# Substitutions in a minibinder against a Roadblock/LAMTOR2 domain

The starting design is an 87-residue minibinder that lays its first strand along an edge strand of the target and rests a helix on the neighboring, largely nonpolar surface. The target is a Roadblock/LAMTOR2 domain-containing protein from unclassified Chloroflexota, possibly a single domain of the full protein. All structures and binding outcomes here are computed predictions, with no affinity measurements behind them.

Target: MRRVFDELVKTEGVIGGLLVGRDGLVIQTMMIEGDDAEILGALAANMFDTITKTTQRLGIGPLKDTIIEAQNGSLLMCNAAEQVMIAICQQPVRLGEVRLAMLKAARLVEKEFQS

Starting design: MADFFDDFDGPPPENFIRVRIELETGIYIELDFPKQDDDGRYAGDPFVYRYNPDRDRYRPIPVRDLAREASKLDGDLSIFAAFMARR

This is the structural model for those sequences.
């Protein structure tokens, strides 16, 4: 369970990892706790849902992943089975490396749900 | 040019939030949401950029429809920016 975050936690710049349900329910966290995890989880789930619906309505294809990049930090999101994998990071950061680590974490989540 | 997830040009311009979207089809899109005045909100129509490595398969993204739908992110983007500013 916590092993899915092993690669993400080792990636420079990562300050938190979350696995959330489609409804925004926080399933598991790493390096982020309490109200911050609940706020970020709900926020990320809502943004990911909005972007997913936008791509569906425009007929341009299924959403794979997304990066929200602000001056003070970045948020990365992708599908992980029926959930959303989320990474939050701050500079210094290599977003390509964080994305790869997040995708690996998402694949491990998919394996956890197979018998 | 650098690939979609390399930070080739650095972070977004000051007073913008950048949204990078990758689709399972290999299409990717960048949206730059400007900060509204001095109130710290990110709202209004984003600048829309599109990049697809397969030039022969370029299809016009309906930019006005994309901007209209993506503007629904402005509240959440503003909350995220405030969240990160507090750290």
């Amino acid at each position: 369970m916590r092993r899915v975050f092993d690669e993400l936690v080792k990636t420079e710049g990562v300050i938190g990892g979350l696995l959330v349900g489609r409804d925004g329910l926080v399933i598991q966290t790493m390096m982020i706790e309490g109200d911050d995890a609940e706020i970020l989880g709900a926020l990320a789930a809502n943004m990911f849902d909005t972007i997913t619906k936008t791509t569906q309505r425009l007929g341009i294809g299924p959403l794979k992943d997304t990066i929200i990049e602000a001056q003070n930090g970045s948020l990365l999101m992708c599908n992980a089975a029926e959930q959303v994998m989320i990474a939050i990071c701050q500079q210094p950061v290599r977003l390509g490396e964080v994305r790869l680590a997040m995708l690996k974490a998402a694949r491990l989540v998919e394996k956890e749900f197979q018998s | 040019m650098a690939d979609f997830f390399d930070d080739f040009d650095g972070p977004p311009p000051e007073n913008f939030i950048r949204v990078r979207i990758e689709l399972e089809t290999g299409i990717y899109i960048e949206l730059d949401f400007p900060k509204q005045d001095d109130d710290g909100r990110y709202a209004g129509d984003p600048f829309v950029y599109r990049y697809n490595p397969d030039r022969d398969r370029y299809r016009p993204i309906p930019v006005r429809d994309l901007a209209r739908e993506a503007s629904k992110l402005d509240g959440d983007l503003s909350i995220f920016a405030a969240f990160m500013a507090r750290r």

Binder residues 18 to 24 form backbone hydrogen bonds along the target's stretch from Pro62 to Glu69. The binder's helix runs from the target's Leu58, past Met47 and Leu43, to Asp36. Each trial modifies the running best, initially the starting design, and substitutions carry forward only when predicted binding improves.

## Trial 1

The binder receives alanine in place of Pro62, a loop residue that grazes the target's Leu58. The alanine variant shows essentially unchanged predicted binding. Ala62 brushes the target's Leu58 and Ile60, suggesting that so marginal a contact does not require the proline ring.

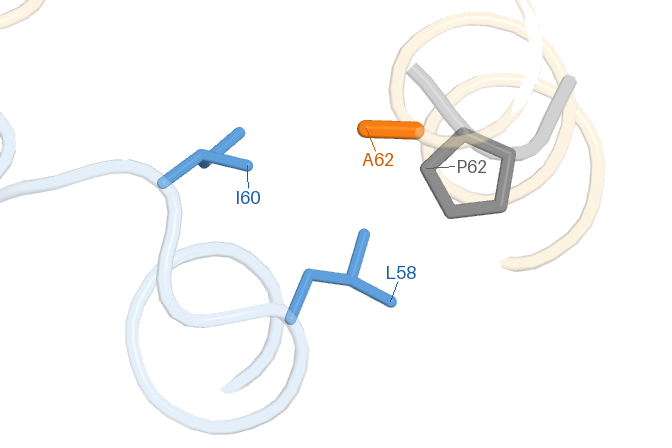
Alanine in place of binder Pro62 near target Leu58 and Ile60, with old side chains gray, new ones orange and target residues blue in the close-ups. Each close-up shows one of several predicted models, with close polar atoms joined by dashes; the text goes by what most predictions agree on, which may be fewer bonds.

## Trial 2

The binder's helix takes serine in place of Ile79, which touches target Leu43, and lysine in place of Phe83, which lies against target Asp36 and Leu40. It seems that this pair, when placed in the running best, is inconsequential for predicted binding. Ser79 makes no lasting contact, while Lys83 forms a salt bridge with Asp36. The charge pair may offset the lost nonpolar packing.

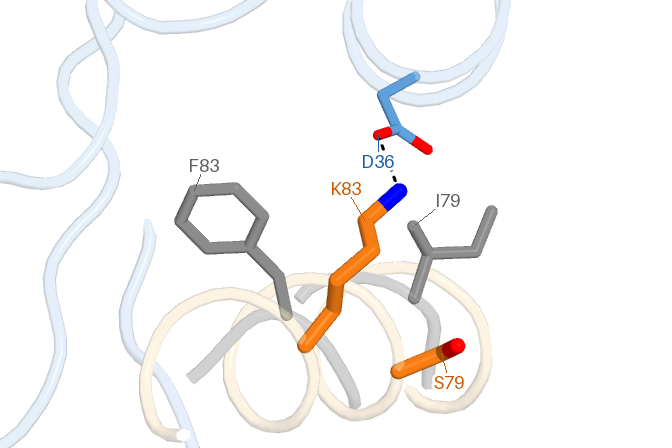
Lysine in place of Phe83 and serine in place of Ile79 with target Asp36, the old binder superposed on the new pose.

## Trial 3

This variant has histidine in place of binder Arg18, whose backbone pairs with target Glu69, and glycine in place of Arg86, a helix residue with no persistent target contact. When it comes to these substitutions, predicted binding gets much worse. No reliable pose emerges. Histidine loses the long, charged side chain beside an acidic residue, and glycine can weaken a helix, but their effects cannot be separated.

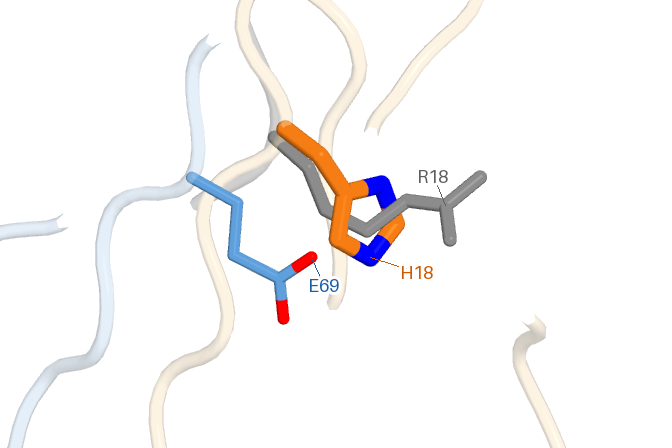
Histidine in place of Arg18, shown with target Glu69.

## Trial 4

The substitution is tyrosine in place of binder Lys72, a helix residue close to the like-charged target Arg57. The tyrosine variant shows about the same predicted binding. Tyr72 finds no stable partner on the target, and the original repulsion apparently costs little.

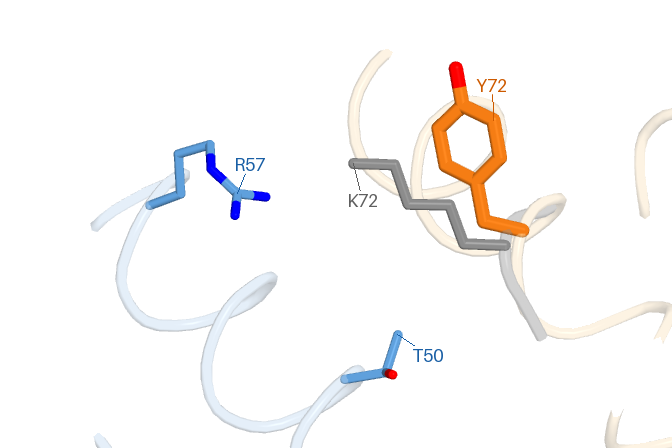
Tyrosine in place of Lys72, with target Thr50 and Arg57.

## Trial 5

The binder's helix receives tyrosine in place of Phe80, whose ring nestles among target Leu40, Leu43, Ile68, Ala70, Gly73, Ser74 and Leu75. Placed in the running best, tyrosine seems strongly unfavorable to predicted binding. Tyr80 hydrogen-bonds to the backbone of Gly73 and Ser74 and still touches Ile68 and Leu75, but loses Leu40, Leu43 and Ala70. Accommodating the hydroxyl probably shifts the ring within this nonpolar pocket, at a cost the hydrogen bonds do not repay.

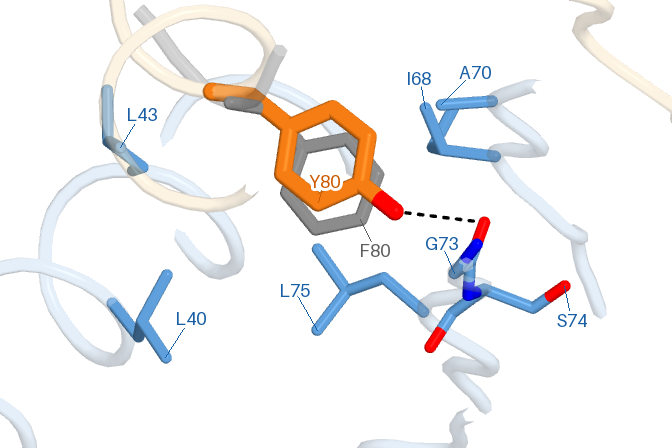
Tyrosine in place of Phe80, among target Leu40, Leu43, Ile68, Ala70, Gly73, Ser74 and Leu75.

## Trial 6

The same helix takes methionine in place of Phe83, which contacts target Asp36 and Leu40, and leucine in place of Arg86, which has no regular partner on the target. With this pair, computed binding gets far worse. The pose is too uncertain for contacts to explain why. Trial 3 also removes Arg86, hinting at a structural role, although neither trial isolates it.

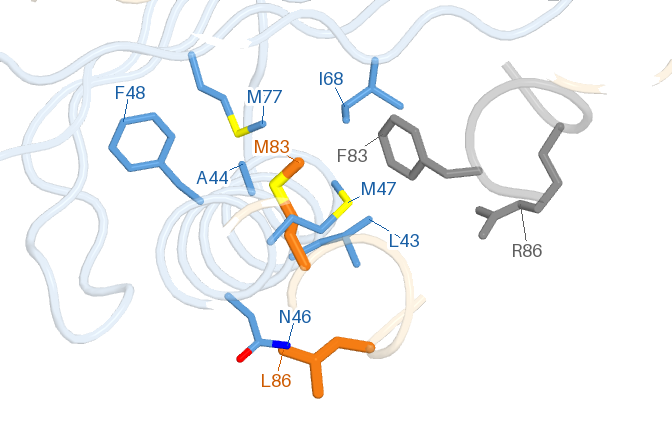
Methionine in place of Phe83 and leucine in place of Arg86, superposed on the earlier design's pose, with target residues including Leu43, Met47 and Ile68.

## Trial 7

The binder's strand receives tyrosine in place of Ile21, which touches target Ile51, and tryptophan in place of Leu23, which sits against target Thr55, Ile60, Pro62 and Leu63. The doubly aromatic variant shows much poorer predicted binding. Tyr21 reaches into the area Leu23 occupied, while Trp23 lies on target Ile60 and Gly61 and hydrogen-bonds to the Ile60 backbone. Binder Glu24 loses its backbone bond to target Pro62, suggesting that the added bulk pries apart the end of the strand pairing.

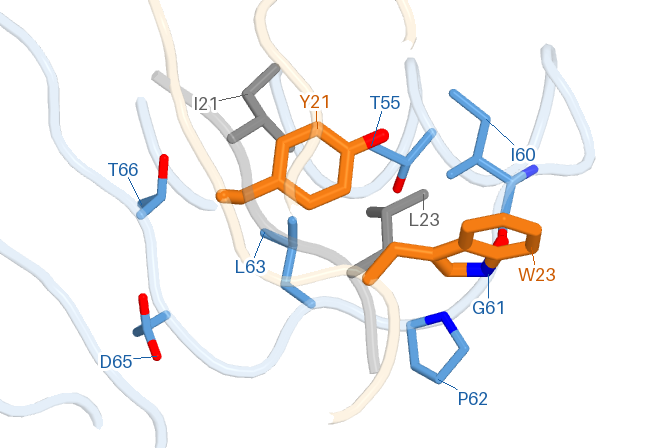
Tyrosine in place of Ile21 and tryptophan in place of Leu23, with target residues including Thr55, Ile60, Pro62 and Leu63.

## Trial 8

Here the binder has methionine in place of Phe80, the ring in the pocket between the target's helix and sheet. It seems that methionine is unfavorable to modelled binding. Met80 retains only target Ile68 and Leu75. Although nonpolar, its narrow, flexible chain probably fills the pocket less well than a flat ring.

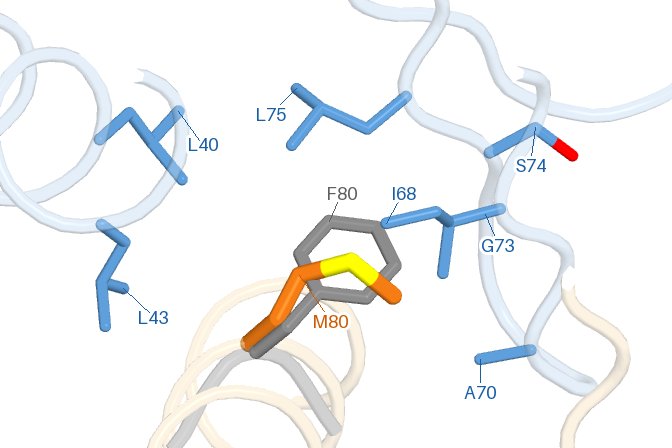
Methionine in place of Phe80, with target Leu40, Leu43, Ile68, Leu75 and their neighbors.

## Trial 9

The substitution is glutamine in place of binder Phe80, again within the target's leucine-lined pocket. When it comes to glutamine, predicted binding gets far worse. No dependable pose is found. The amide plausibly combines the poor fit of a slim side chain with the cost of burying polar atoms.

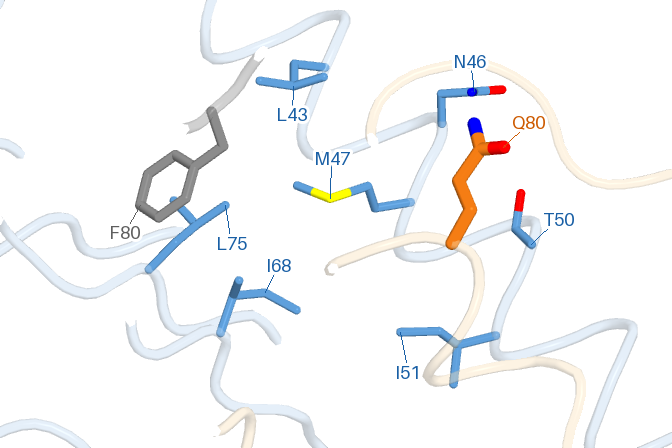
Glutamine in place of Phe80, superposed on the earlier design's pose, with target residues including Leu43, Met47, Ile68 and Leu75.

## Trial 10

The binder takes glycine in place of Asp7, a loop residue without sustained target contact, and valine in place of Ile17, a strand residue touching target Ala70. This variant shows little change in predicted binding. Gly7 stays off the target and Val17 keeps Ala70, so a smaller branched side chain appears sufficient there.

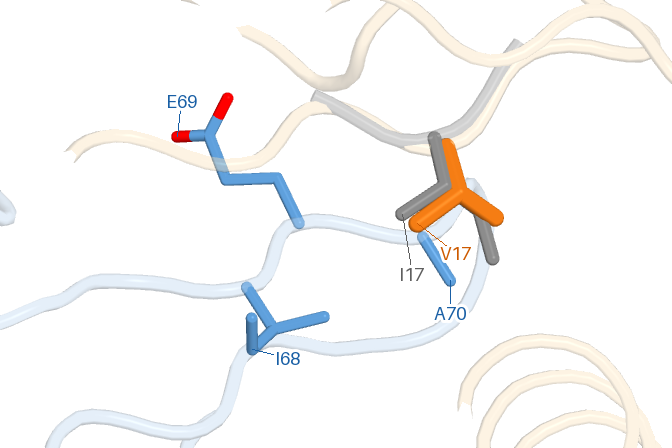
Valine in place of Ile17, beside target Ile68, Glu69 and Ala70.

## Trial 11

This variant has serine in place of binder Glu22 and lysine in place of binder Glu24. Glu22 forms salt bridges with target Lys64 and Arg99 but lies near the acidic Asp65, while Glu24 rests on target Pro62 and Lys64. The pair seems inconsequential for predicted binding. Ser22 gives up both the salt bridges and the repulsion, and Lys24 packs as before. Both keep their backbone hydrogen bonds, which probably matter more here than charge.

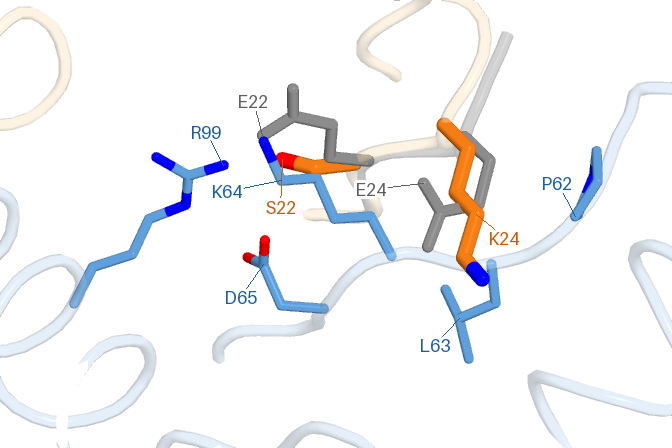
Serine in place of Glu22 and lysine in place of Glu24, with target Pro62 to Asp65 and Arg99.

## Trial 12

The binder receives leucine in place of Phe8, a loop residue with no settled target contact, and tryptophan in place of Arg20. The arginine bonds through its backbone to target Thr66 and Ile67 and forms a salt bridge with target Glu69. With these substitutions, predicted binding gets better, and both enter the running best.

Trp20 preserves the backbone bonds, covers Ile67 and packs against Glu69 with a hydrogen bond. Leu8 makes no steady contact, but nearby binder Asp3, Phe5 and Asp6 gain target Gly96, Leu95 and Arg94, respectively. Binder Leu23 retains only Ile60. The indole plausibly suits this mixed nonpolar and acidic patch, though a reshaped loop may also contribute.

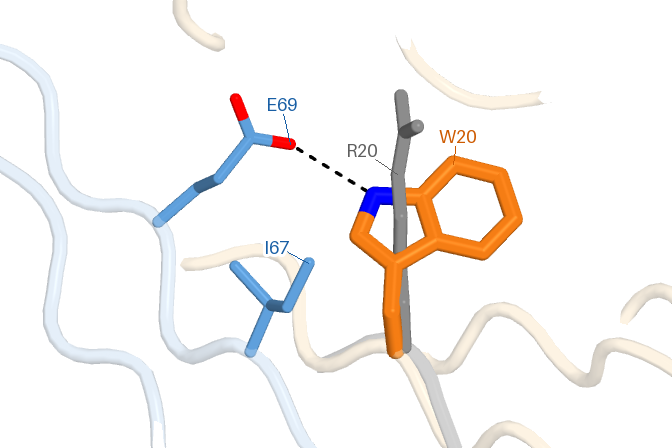
Tryptophan in place of Arg20, with target Ile67 and Glu69.

## Trial 13

The binder takes alanine in place of Leu23, which touches target Ile60, and proline in place of Glu24, which pairs with the backbone of target Pro62. The variant shows far poorer predicted binding. Ala23 only skims target Ile60 and Lys64, and Pro24 touches Pro62 without the hydrogen bond. Proline has no amide hydrogen to donate, so broken pairing is a likely cause, alongside the lost leucine packing.

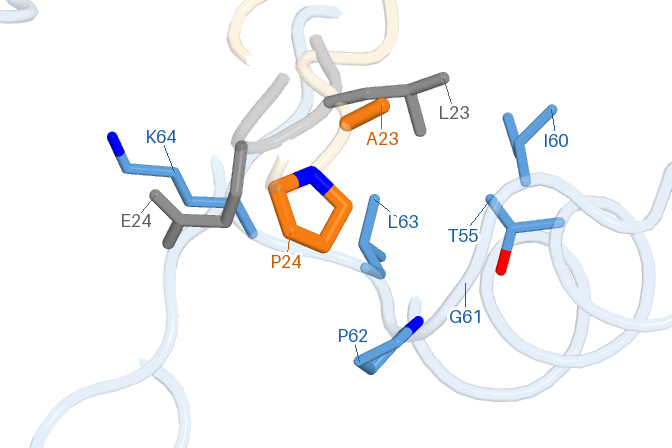
Alanine in place of Leu23 and proline in place of Glu24, with target Thr55 and Ile60 to Lys64.

## Trial 14

The binder's helix receives tyrosine in place of Leu66, which rests on target Leu58, and isoleucine in place of the pocket residue Phe80. In the running best, this combination seems unfavorable to computed binding. Tyr66 keeps Leu58 and adds target Ile60. Ile80 touches target Leu43, Met47 and Leu75 but misses Leu40, Ile68, Ala70 and Ser74. An underfilled pocket would agree with trial 8, although tyrosine may share responsibility.

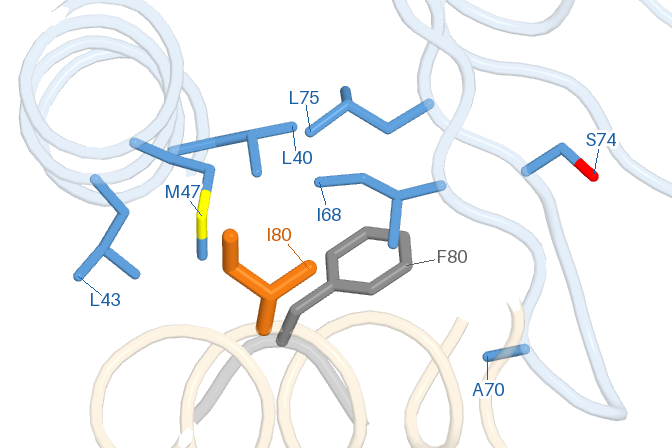
Isoleucine in place of Phe80, with target residues including Leu43, Met47, Ile68 and Leu75.

## Trial 15

This variant has methionine in place of binder Phe5, a loop residue against target Ile67, Leu95 and Arg99, and proline in place of binder Glu24, the backbone partner of target Pro62. When it comes to this pair, predicted binding gets much worse. No trustworthy pose results. The proline shared with trial 13 is a suspect, but losing the aromatic ring could also matter.

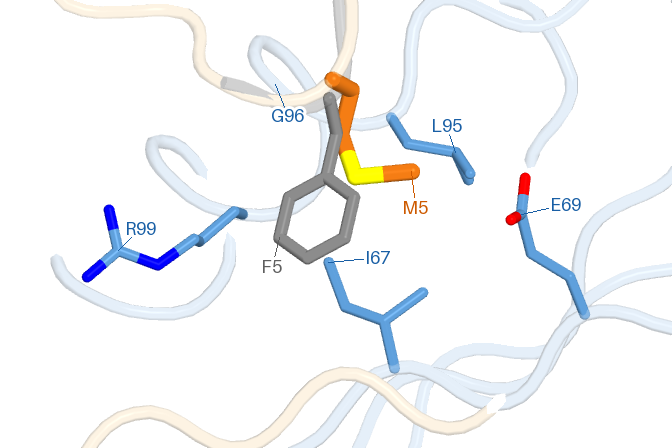
Methionine in place of Phe5, with target Ile67, Glu69, Leu95, Gly96 and Arg99.

## Trial 16

The substitution is glycine in place of binder Asn15, which lies in the loop before the pairing strand and has no consistent target contact. The glycine variant shows better predicted binding and becomes the running best. Gly15 also stays clear of the target, and binder Asp6 loses its packing on target Arg94, so contacts do not explain the gain. Glycine may allow a less strained turn into the strand.

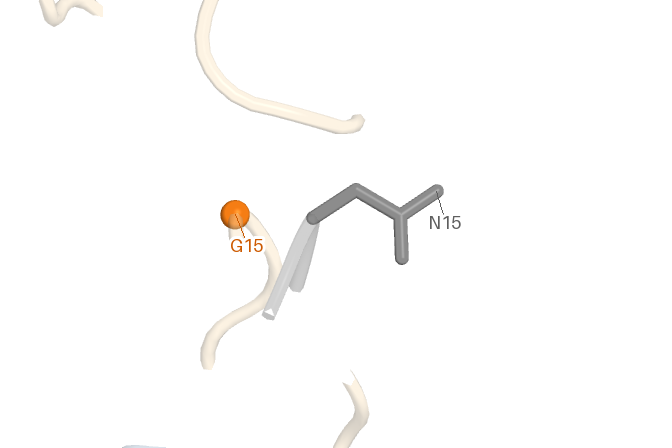
Glycine in place of Asn15, with no target residue near enough to draw.

## Trial 17

The binder takes leucine in place of Pro12, a loop residue on target Glu69 and Ala70, and aspartate in place of Glu22, which bridges to target Lys64 and Arg99. It seems that the pair is unfavorable to predicted binding. Leu12 keeps the proline's partners, but binder Pro11 and Glu14 lose target Gln71. The shorter Asp22 retains its backbone bonds and the Arg99 salt bridge, but not the bridge to Lys64. Either loss could contribute.

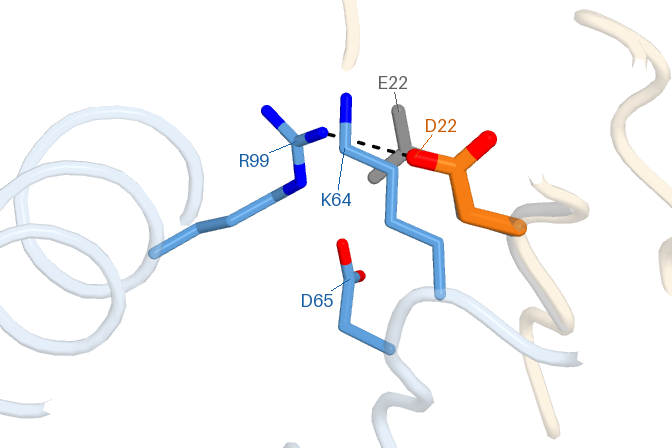
Aspartate in place of Glu22, with target Lys64, Asp65 and Arg99.

## Trial 18

The binder has leucine in place of Pro12 alone, at the loop's contact with target Glu69 and Ala70. With this substitution, predicted binding gets worse. Leu12 again keeps both partners, and binder Pro11 and Glu14 again lose their packing on target Gln71, although binder Pro13 gains a backbone hydrogen bond to it. Proline's rigidity probably positions the loop, and its removal could suffice to explain trial 17.

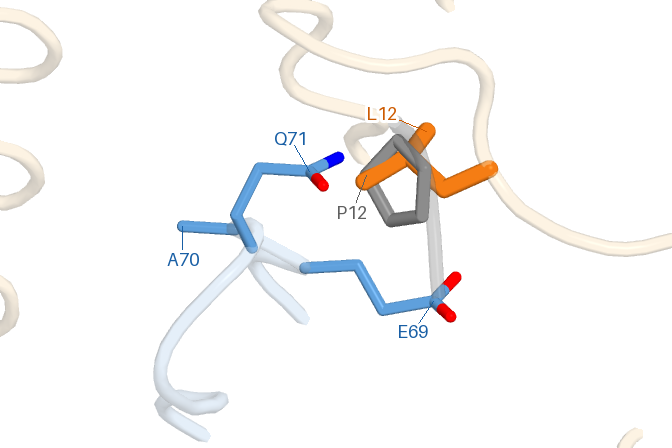
Leucine in place of Pro12, with target Glu69, Ala70 and Gln71.

## The resulting design

The best design overall is that of trial 16, with leucine in place of Phe8, tryptophan in place of Arg20 and glycine in place of Asn15. It has a confidently modelled interface and is predicted to bind far better than the starting design.

Final design: MADFFDDLDGPPPEGFIRVWIELETGIYIELDFPKQDDDGRYAGDPFVYRYNPDRDRYRPIPVRDLAREASKLDGDLSIFAAFMARR

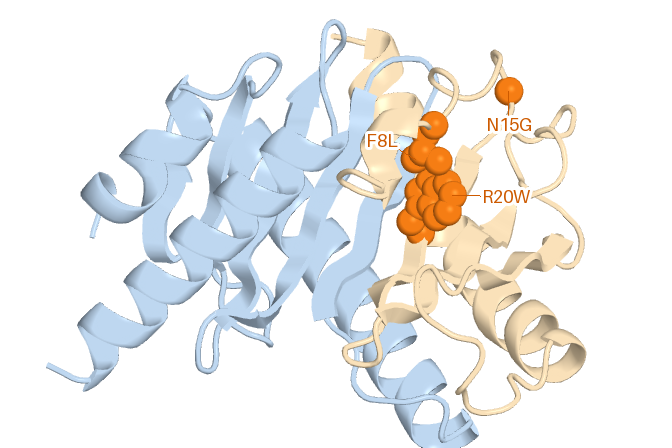
The final complex, with the target pale blue, the binder pale orange and side chains that differ from the start as orange spheres.

## What the target wants from a binder

The predictions favor phenylalanine at binder position 80, filling the target pocket around Leu40, Leu43, Ile68 and Leu75. They also favor unbroken backbone pairing along binder residues 18 to 24, with medium-sized aliphatic side chains at 21 and 23. Tryptophan at 20, over target Ile67 and Glu69, is favored together with Leu8. In the loop before the strand, proline is preferred at 12 and glycine at 15.

Binder positions 62 and 72 tolerate the substitutions tried, as do the pairs 7 and 17, 79 and 83, and 22 and 24 when backbone bonds survive. The predictions argue against polar or slimmer side chains at 80. On the evidence of paired substitutions only, they also discourage large aromatics at both 21 and 23, proline at 24, and replacing Phe5, Arg18 or Arg86.